Nanobody design against polynucleotide kinase

Target, polynucleotide kinase: MKNILVENLNLKLKEGHAVCFDFDGVIHKYSKGWQDGSIYDEYNKEIINLMCFLQKAGIPIFICSTREPMQIISWWNKQGFWCEAVSISNDKTFWNDLNCIGVTNRKLPAQLYIDDRAYNYSEQTMKEIILDLSVKE

Starting nanobody, numbered sequentially along the chain: EVQLQESGGGLVQAGGSLRLSCAASGRTDDVNYIGWFRQAPGKEREFVAEIILFLGLAYYADSVKGRFTISRDNAKNTVYLQMNSLKPEDTAVYYCAAETLRSKGYSYWGQGTQVTVSS

Folding the sequences together gives this model.
């Protein structure tokens, strides 16, 4: 078991605290947006690498998506990745498993949410948020 | 599905240097870690160094820190181990190994290359 990556990178992330990944537009390229509801596109390899790295560093990983969890689980498990994905049961309020990837449609606690449609809000970033909402300059 | 080939081993005097190469072929697009291990006669295989390919970050065993450097040539799917200030106790067969997104741990191994450091 290797915690050397956490030490070498001086990661600001805490072991045992989950990181949440969105599915469409993050794990799944989703380049054409909604089509027929299928998972029709390639996965983003850099995101899969990051998920693997963080889990090896002792950080639980889950996917949060509006899709039915079983659709994502079937897709993930067909890829043959290093571990399987499982549904997070409705009575769990957090995810701390290091042997599989959790999948849920609930926004569970995470120390970081990786999402293609999110902003890192602060007083310093508020102007950038407002500029990005603008239709034209 | 990943094949690894080491090269660059040989005989060198103490204090000298060698550069080992690990060339990866086959389905290399899923390789995410490459590491170097060594085994001296009568001893267990031990970790030497590894590189996390998508981050370009390296980790070293304490016994080789400051003397060995692992690096990657992305264009050639090749990882190098530069070994400086070699000592007789560095004498071993050196293996490169790979992890993939679909393996559990280091599952692909090269054949090994002999490094002999004379006093």
């Amino acid at each position: 078991m290797k915690n050397i990556l956490v030490e070498n990178l001086n990661l600001k992330l805490k072991e045992g605290h989950a990181v949440c990944f969105d599915f469409d537009g993050v794990i799944h390229k989703y380049s054409k947006g909604w089509q027929d509801g299928s998972i029709y596109d390639e996965y983003n390899k850099e995101i899969i690498n990051l998920m693997c790295f963080l889990q090896k560093a002792g950080i639980p990983i889950f996917i949060c998506s509006t899709r039915e969890p079983m659709q994502i689980i079937s897709w993930w498990n067909k890829q043959g990745f290093w571990c399987e994905a499982v549904s997070i049961s409705n009575d769990k309020t957090f995810w701390n498993d290091l042997n599989c990837i959790g999948v849920t449609n609930r926004k569970l606690p995470a120390q970081l949410y990786i999402d293609d449609r999110a902003y890192n809000y602060s007083e310093q970033t508020m102007k950038e948020i407002i500029l990005d909402l603008s239709v034209k300059e | 599905e990943v094949q690894l080939q080491e090269s660059g081993g040989g005989l060198v005097q103490a204090g000298g240097s060698l550069r080992l190469s690990c060339a990866a072929s086959g389905r290399t697009d899923d390789v995410n870690y490459i590491g170097w291990f060594r085994q001296a006669p009568g001893k267990e295989r031990e970790f030497v160094a590894e590189i996390i390919l998508f981050l370009g970050l390296a980790y070293y065993a304490d016994s080789v820190k400051g003397r060995f450097t692992i690096s990657r040539d992305n264009a050639k799917n090749t990882v190098y181990l530069q070994m400086n200030s070699l000592k007789p106790e560095d004498t071993a067969v050196y293996y490169c190994a790979a992890e993939t997104l679909r393996s559990k741990g280091y599952s692909y191994w090269g054949q090994g290359t002999q490094v002999t450091v004379s006093s």

All structures and binding outcomes here were predicted by computation, and none was measured in an assay.

1. Carrying L to F at position 57, A to D at position 58 and E to Q at position 99, the binder was predicted to bind better than the starting sequence. In CDR2, F57 kept the contact with target L9, while position 58 still had no stable partner. In CDR3, Q99 replaced salt bridges to target K2 and K56 with a hydrogen bond to K56, and binder E50 also lost its salt bridge to K2. These contacts did not explain the gain. The candidate became the parent sequence.

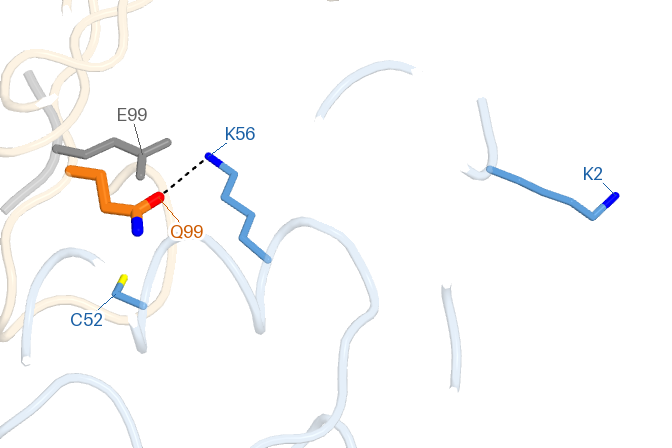
E to Q at position 99 near target K2 and K56, with the old side chain gray, the new one orange and target residues blue. The close-ups each come from a single predicted structure, whose polar contacts are dashed; the text goes by what most predictions agree on, which may be fewer bonds.

2. In the modelled complex, the candidate with F to Y at position 54, L to R at position 55 and L to Q at position 101 bound far less favorably than the parent sequence. Binder F54 had rested against target N49, L50 and F53, binder L55 against F53, and binder L101 against K45, I48 and N49. The candidate could not be placed reliably. All three mutations added polarity, which probably suited this largely hydrophobic helical surface poorly.

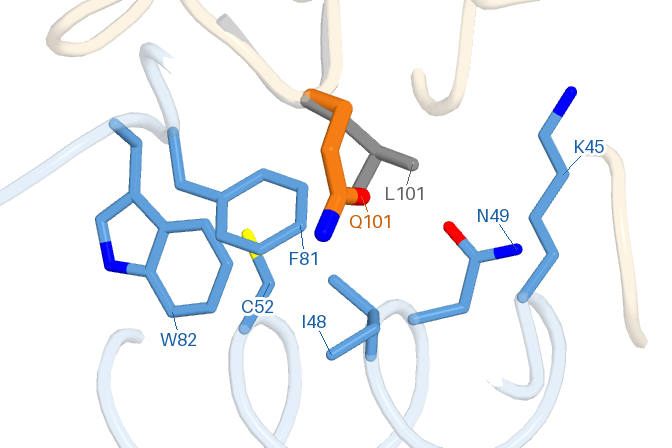
L to Q at position 101, overlaid on the parent's pose, near target K45, I48, N49 and W82.

3. For Y to S at position 33, L to R at position 101 and S to D at position 103, the predicted binding outlook was strongly negative. In the parent sequence, Y33 of CDR1 lay against target K56, and binder S103 grazed target W82. No trustworthy pose emerged. Losing the aromatic ring or bringing a charge beside target I48 could each have contributed.

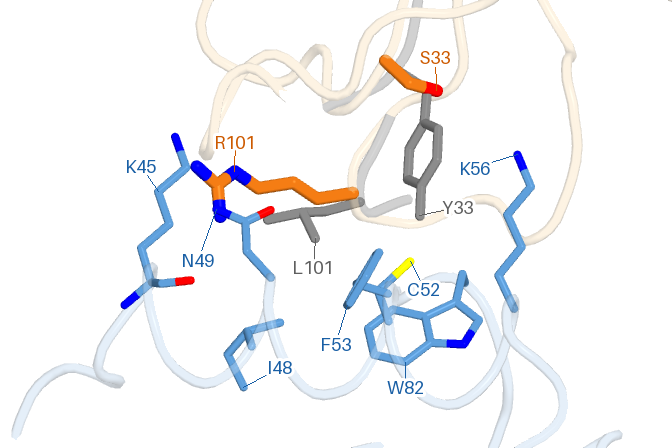
L to R at position 101 and Y to S at position 33, overlaid on the parent's pose, near target I48, K56 and W82.

4. With R to F at position 102 and S to T at position 103, the interface was predicted to bind about as well as before. Binder R102 had hydrogen-bonded to target Y43 and the Q79 backbone. F102 gave up those bonds but touched target F81 as well as G80, perhaps an even trade. Binder T103 only brushed target W82, as serine had. The parent sequence was retained.

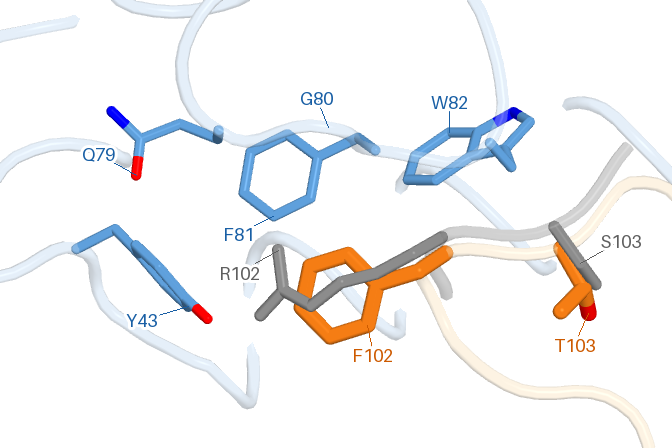
R to F at position 102 and S to T at position 103, with target Y43 and Q79 to W82.

5. Mutating I to Y at position 52 and F to M at position 54 was expected to raise affinity. In CDR2, Y52 kept the contact with target F53 and also reached N49, hydrogen-bonding to its side chain and backbone. Binder M54 lay along target E46, N49 and L50. Binder D29 gained a salt bridge to target K45, and binder F57 replaced L55 against target F53. Tyrosine's ring and hydroxyl plausibly suited this mixed surface, although neither mutation was tested alone. Both were carried forward.

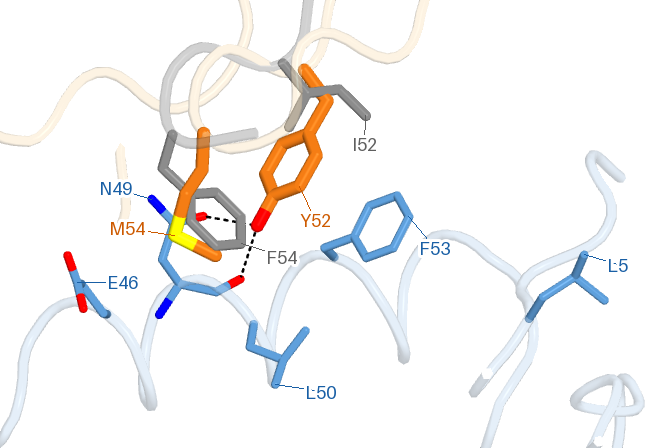
I to Y at position 52 and F to M at position 54, with target E46, N49, L50 and F53.

6. Carrying L to I at position 101, R to F at position 102 and S to T at position 103, the binder improved on the parent sequence in predicted binding. Binder I101 kept the contacts with target I48 and N49 and the backbone hydrogen bond to W82, but left K45. Binder F102 traded arginine's hydrogen bonds for contact with target F81. The last two mutations had been neutral in candidate 4, which pointed to isoleucine, though the background differed and the contacts showed no clear cause. This became the parent sequence.

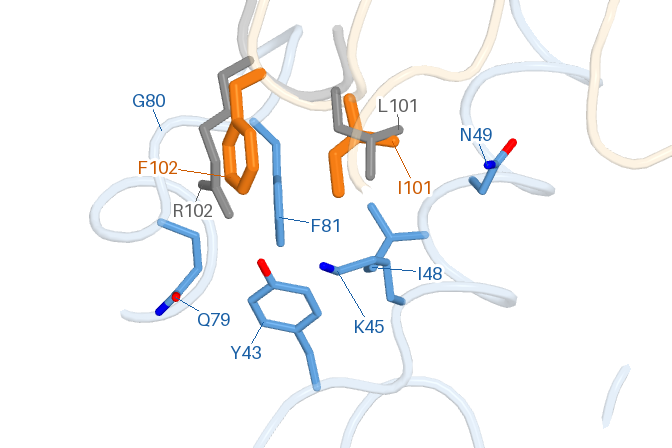
L to I at position 101 and R to F at position 102, with target Y43, I48, N49 and F81.

7. In the modelled complex, the candidate with Y to E at position 33 and D to W at position 58 bound far less favorably. Binder E33 lost tyrosine's contact with target K56. Binder D58, which by now formed a salt bridge with target K2, gave way to a tryptophan that met target E7 and N8. The binder shifted, and its Y52 let go of target N49. The new contacts apparently could not repay those losses.

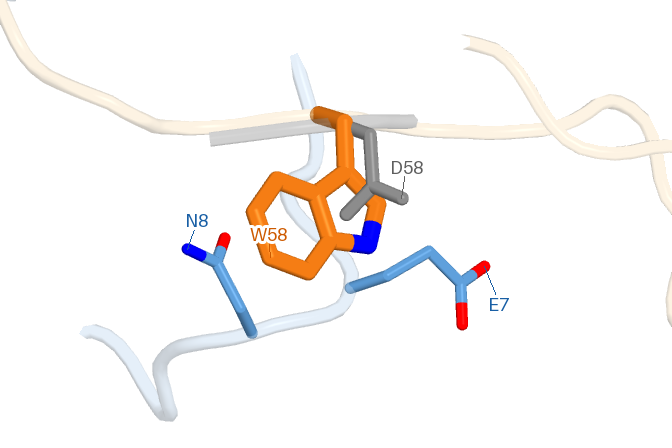
D to W at position 58 beside target E7 and N8, with the parent overlaid on the new pose.

8. For Y to I at position 52 and F to K at position 102, the computed binding outlook was strongly negative. Binder I52 still touched target F53 but had no hydroxyl to bond with N49, while binder K102 lay against target G80 and F81. Binder D58 and Y59 also lost target K2. Losing the N49 bonds was a plausible cause, but the lysine's share could not be separated.

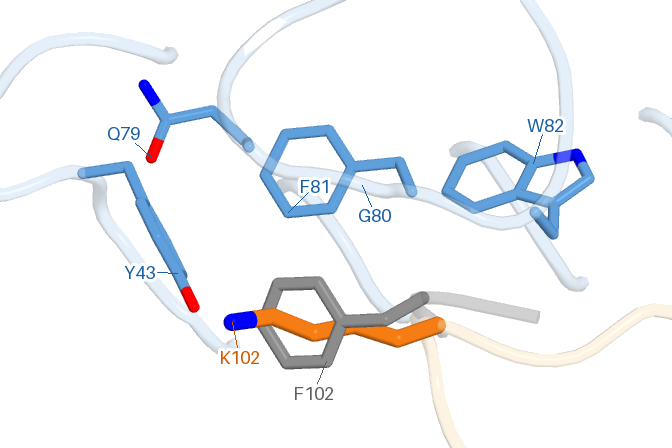
F to K at position 102, with target G80 and F81.

9. With D to Y at position 58 and F to H at position 102, the interface was predicted to bind worse. Binder Y58 gave up the salt bridge to target K2 and only skimmed N8, and binder Y59 moved from K2 to target L5. Binder H102 stayed against target F81 and added hydrogen bonds to the Q79 and G80 backbone. These may have been worth less than the hold on K2.

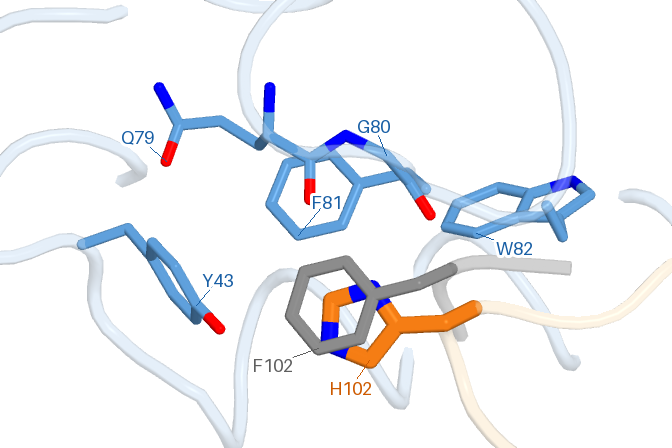
F to H at position 102, with target Q79, G80 and F81.

10. Mutating Y to I at position 33 and T to N at position 103 was expected to lower affinity sharply. Locally little changed: I33 still met target K56, and N103 grazed target W82. However, the pose moved, breaking the salt bridge from binder E50 to K56 and the hydrogen bonds from binder Y52 to target N49. The ring at position 33 may have helped seat the binder.

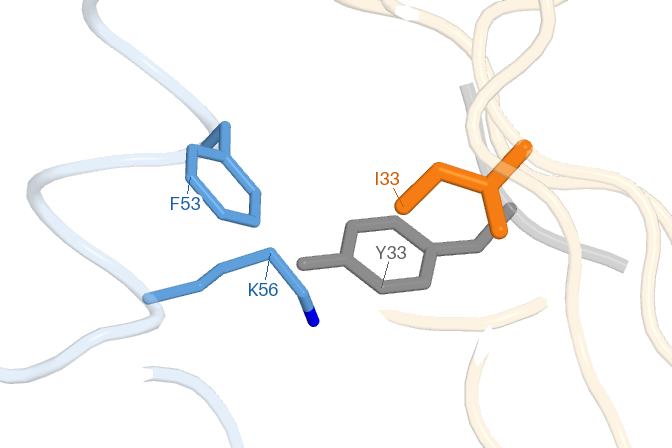
Y to I at position 33, with target F53 and K56.

11. Carrying D to G at position 29, Y to L at position 52 and F to I at position 57, the binder was greatly impaired in predicted binding. Binder G29 offered target K45 a backbone hydrogen bond instead of a salt bridge. Binder L52 kept target F53 but lost N49, and binder I57 touched target L11 and F53. The pose shifted and binder D58 parted from target K2, suggesting that hydrophobic contact could not replace the polar links.

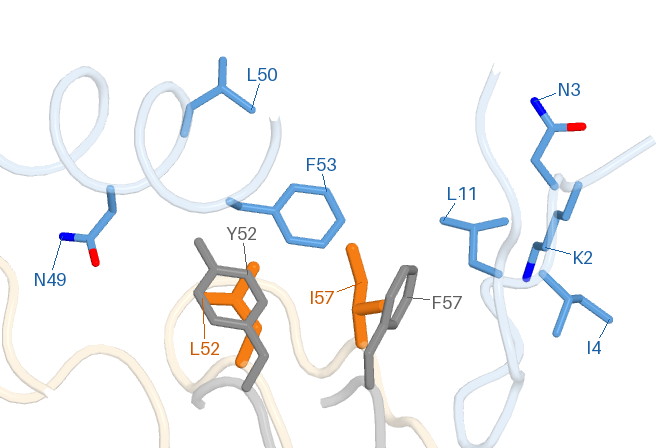
F to I at position 57 and Y to L at position 52, with target L11, N49 and F53.

12. In the modelled complex, the candidate with N to Q at position 32, Y to W at position 33 and Y to D at position 106 bound less favorably than the parent sequence. Binder Q32 bonded to the target N49 backbone and touched C52. Binder W33 scarcely reached target K56, and D106 lost tyrosine's faint contact there. The pose changed and binder Y52 came away from N49, which probably outweighed the additions.

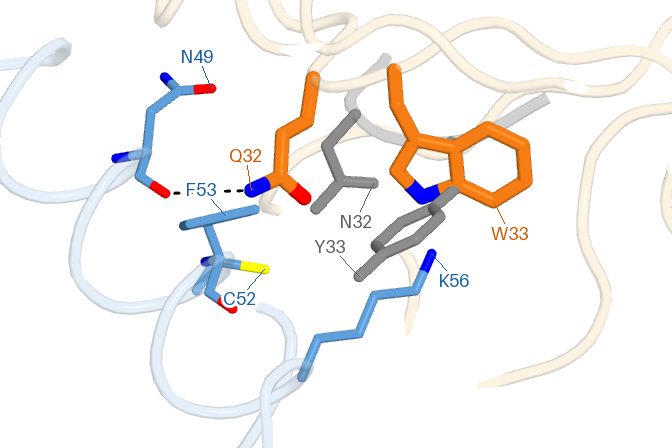
N to Q at position 32 and Y to W at position 33, with target N49, C52 and K56.

13. For F to W at both positions 57 and 102, the predicted binding outlook was strongly negative. The larger rings reached further, W57 adding target L9 and L11 and W102 adding target G80. Yet binder Y52 lost its bond to the target N49 backbone, and binder D58 and Y59 lost target K2. The extra bulk may have disturbed the surrounding fit.

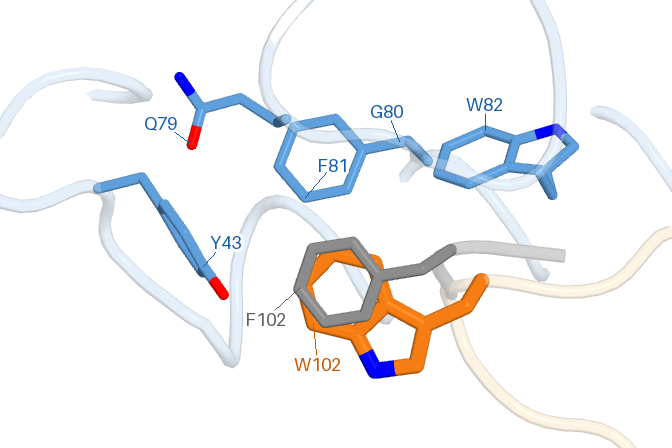
F to W at position 102, with target G80 and F81.

14. With V to S at position 31, T to V at position 103 and Y to W at position 106, the interface was predicted to bind worse. The new residues made only glancing contact with target N49, W82 and K56, respectively. The cost may have been indirect, since hydrogen bonds disappeared between binder Y52 and the N49 backbone and between binder Q99 and K56.

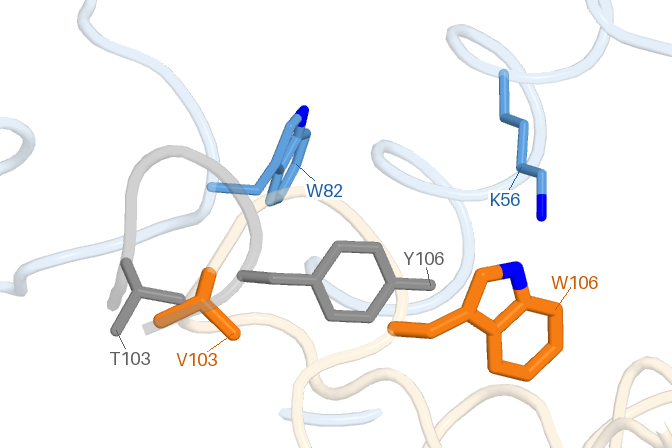
T to V at position 103 and Y to W at position 106, with target K56 and W82.

15. Mutating V to F at position 31 and Y to W at position 52 was expected to lower affinity. Position 31 still had no lasting partner. Binder W52 lay against target C52, F53 and K56 without tyrosine's bonds to N49, and binder D58 and Y59 lost target K2. A larger ring seemed a poor substitute for the hydroxyl.

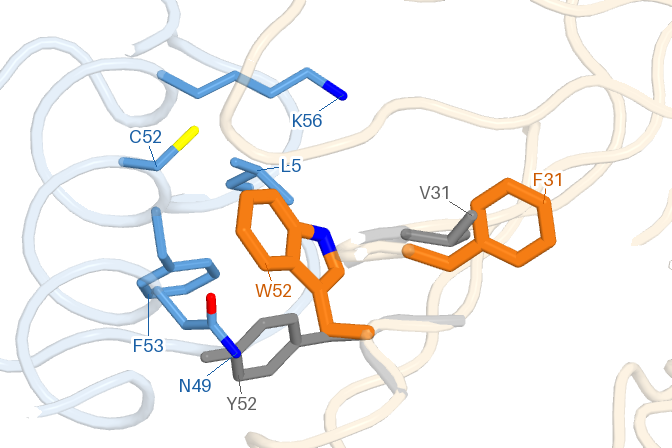
Y to W at position 52 and V to F at position 31 near target N49, C52, F53 and K56, with the parent overlaid on the new pose.

The best design was candidate 6, which also carried the mutations of candidates 1 and 5. It was predicted to bind far better than the starting nanobody, with a confidently modelled interface.

Final sequence: EVQLQESGGGLVQAGGSLRLSCAASGRTDDVNYIGWFRQAPGKEREFVAEIYLMLGFDYYADSVKGRFTISRDNAKNTVYLQMNSLKPEDTAVYYCAAQTIFTKGYSYWGQGTQVTVSS

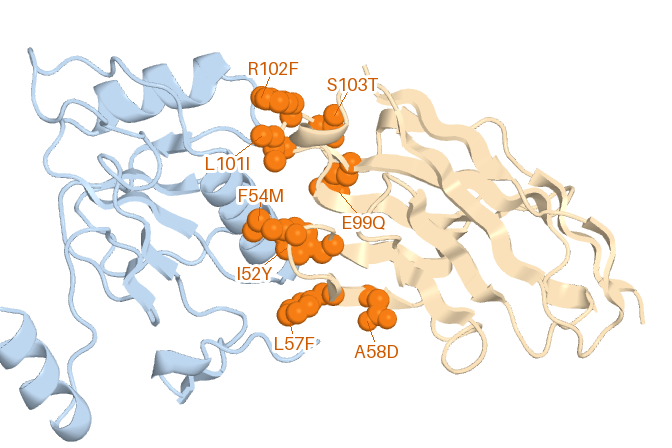
The final complex, with the target pale blue, the binder pale orange and side chains that differ from the start as orange spheres.

Overall, the predictions favored a binder that covered the target's helical face from K45 to K56 with hydrophobic side chains and secured it with polar links. Tyrosine at binder position 52 appeared central, touching target F53 while hydrogen-bonding to N49. Around it, the favored design had methionine at 54, leucine at 55 and phenylalanine at 57. In CDR3, it placed an aliphatic residue at 101 against target I48, with its backbone bonded to W82, and phenylalanine at 102 against target F81. Each nearby target lysine had partners: binder D29 and D30 for K45, binder D58 and Y59 for K2, and binder Y33, E50 and Q99 for K56.

The predictions disfavored candidates that replaced binder Y33, Y52 or D58, put a polar or charged residue at 101, or enlarged 57 and 102 to tryptophan. Because mutations came in groups, these position-level preferences remained inferences. The most consistent pattern was that new contacts did not improve predicted binding when the hydrogen bonds from binder Y52 to target N49, or the salt bridge from binder D58 to target K2, were lost along the way.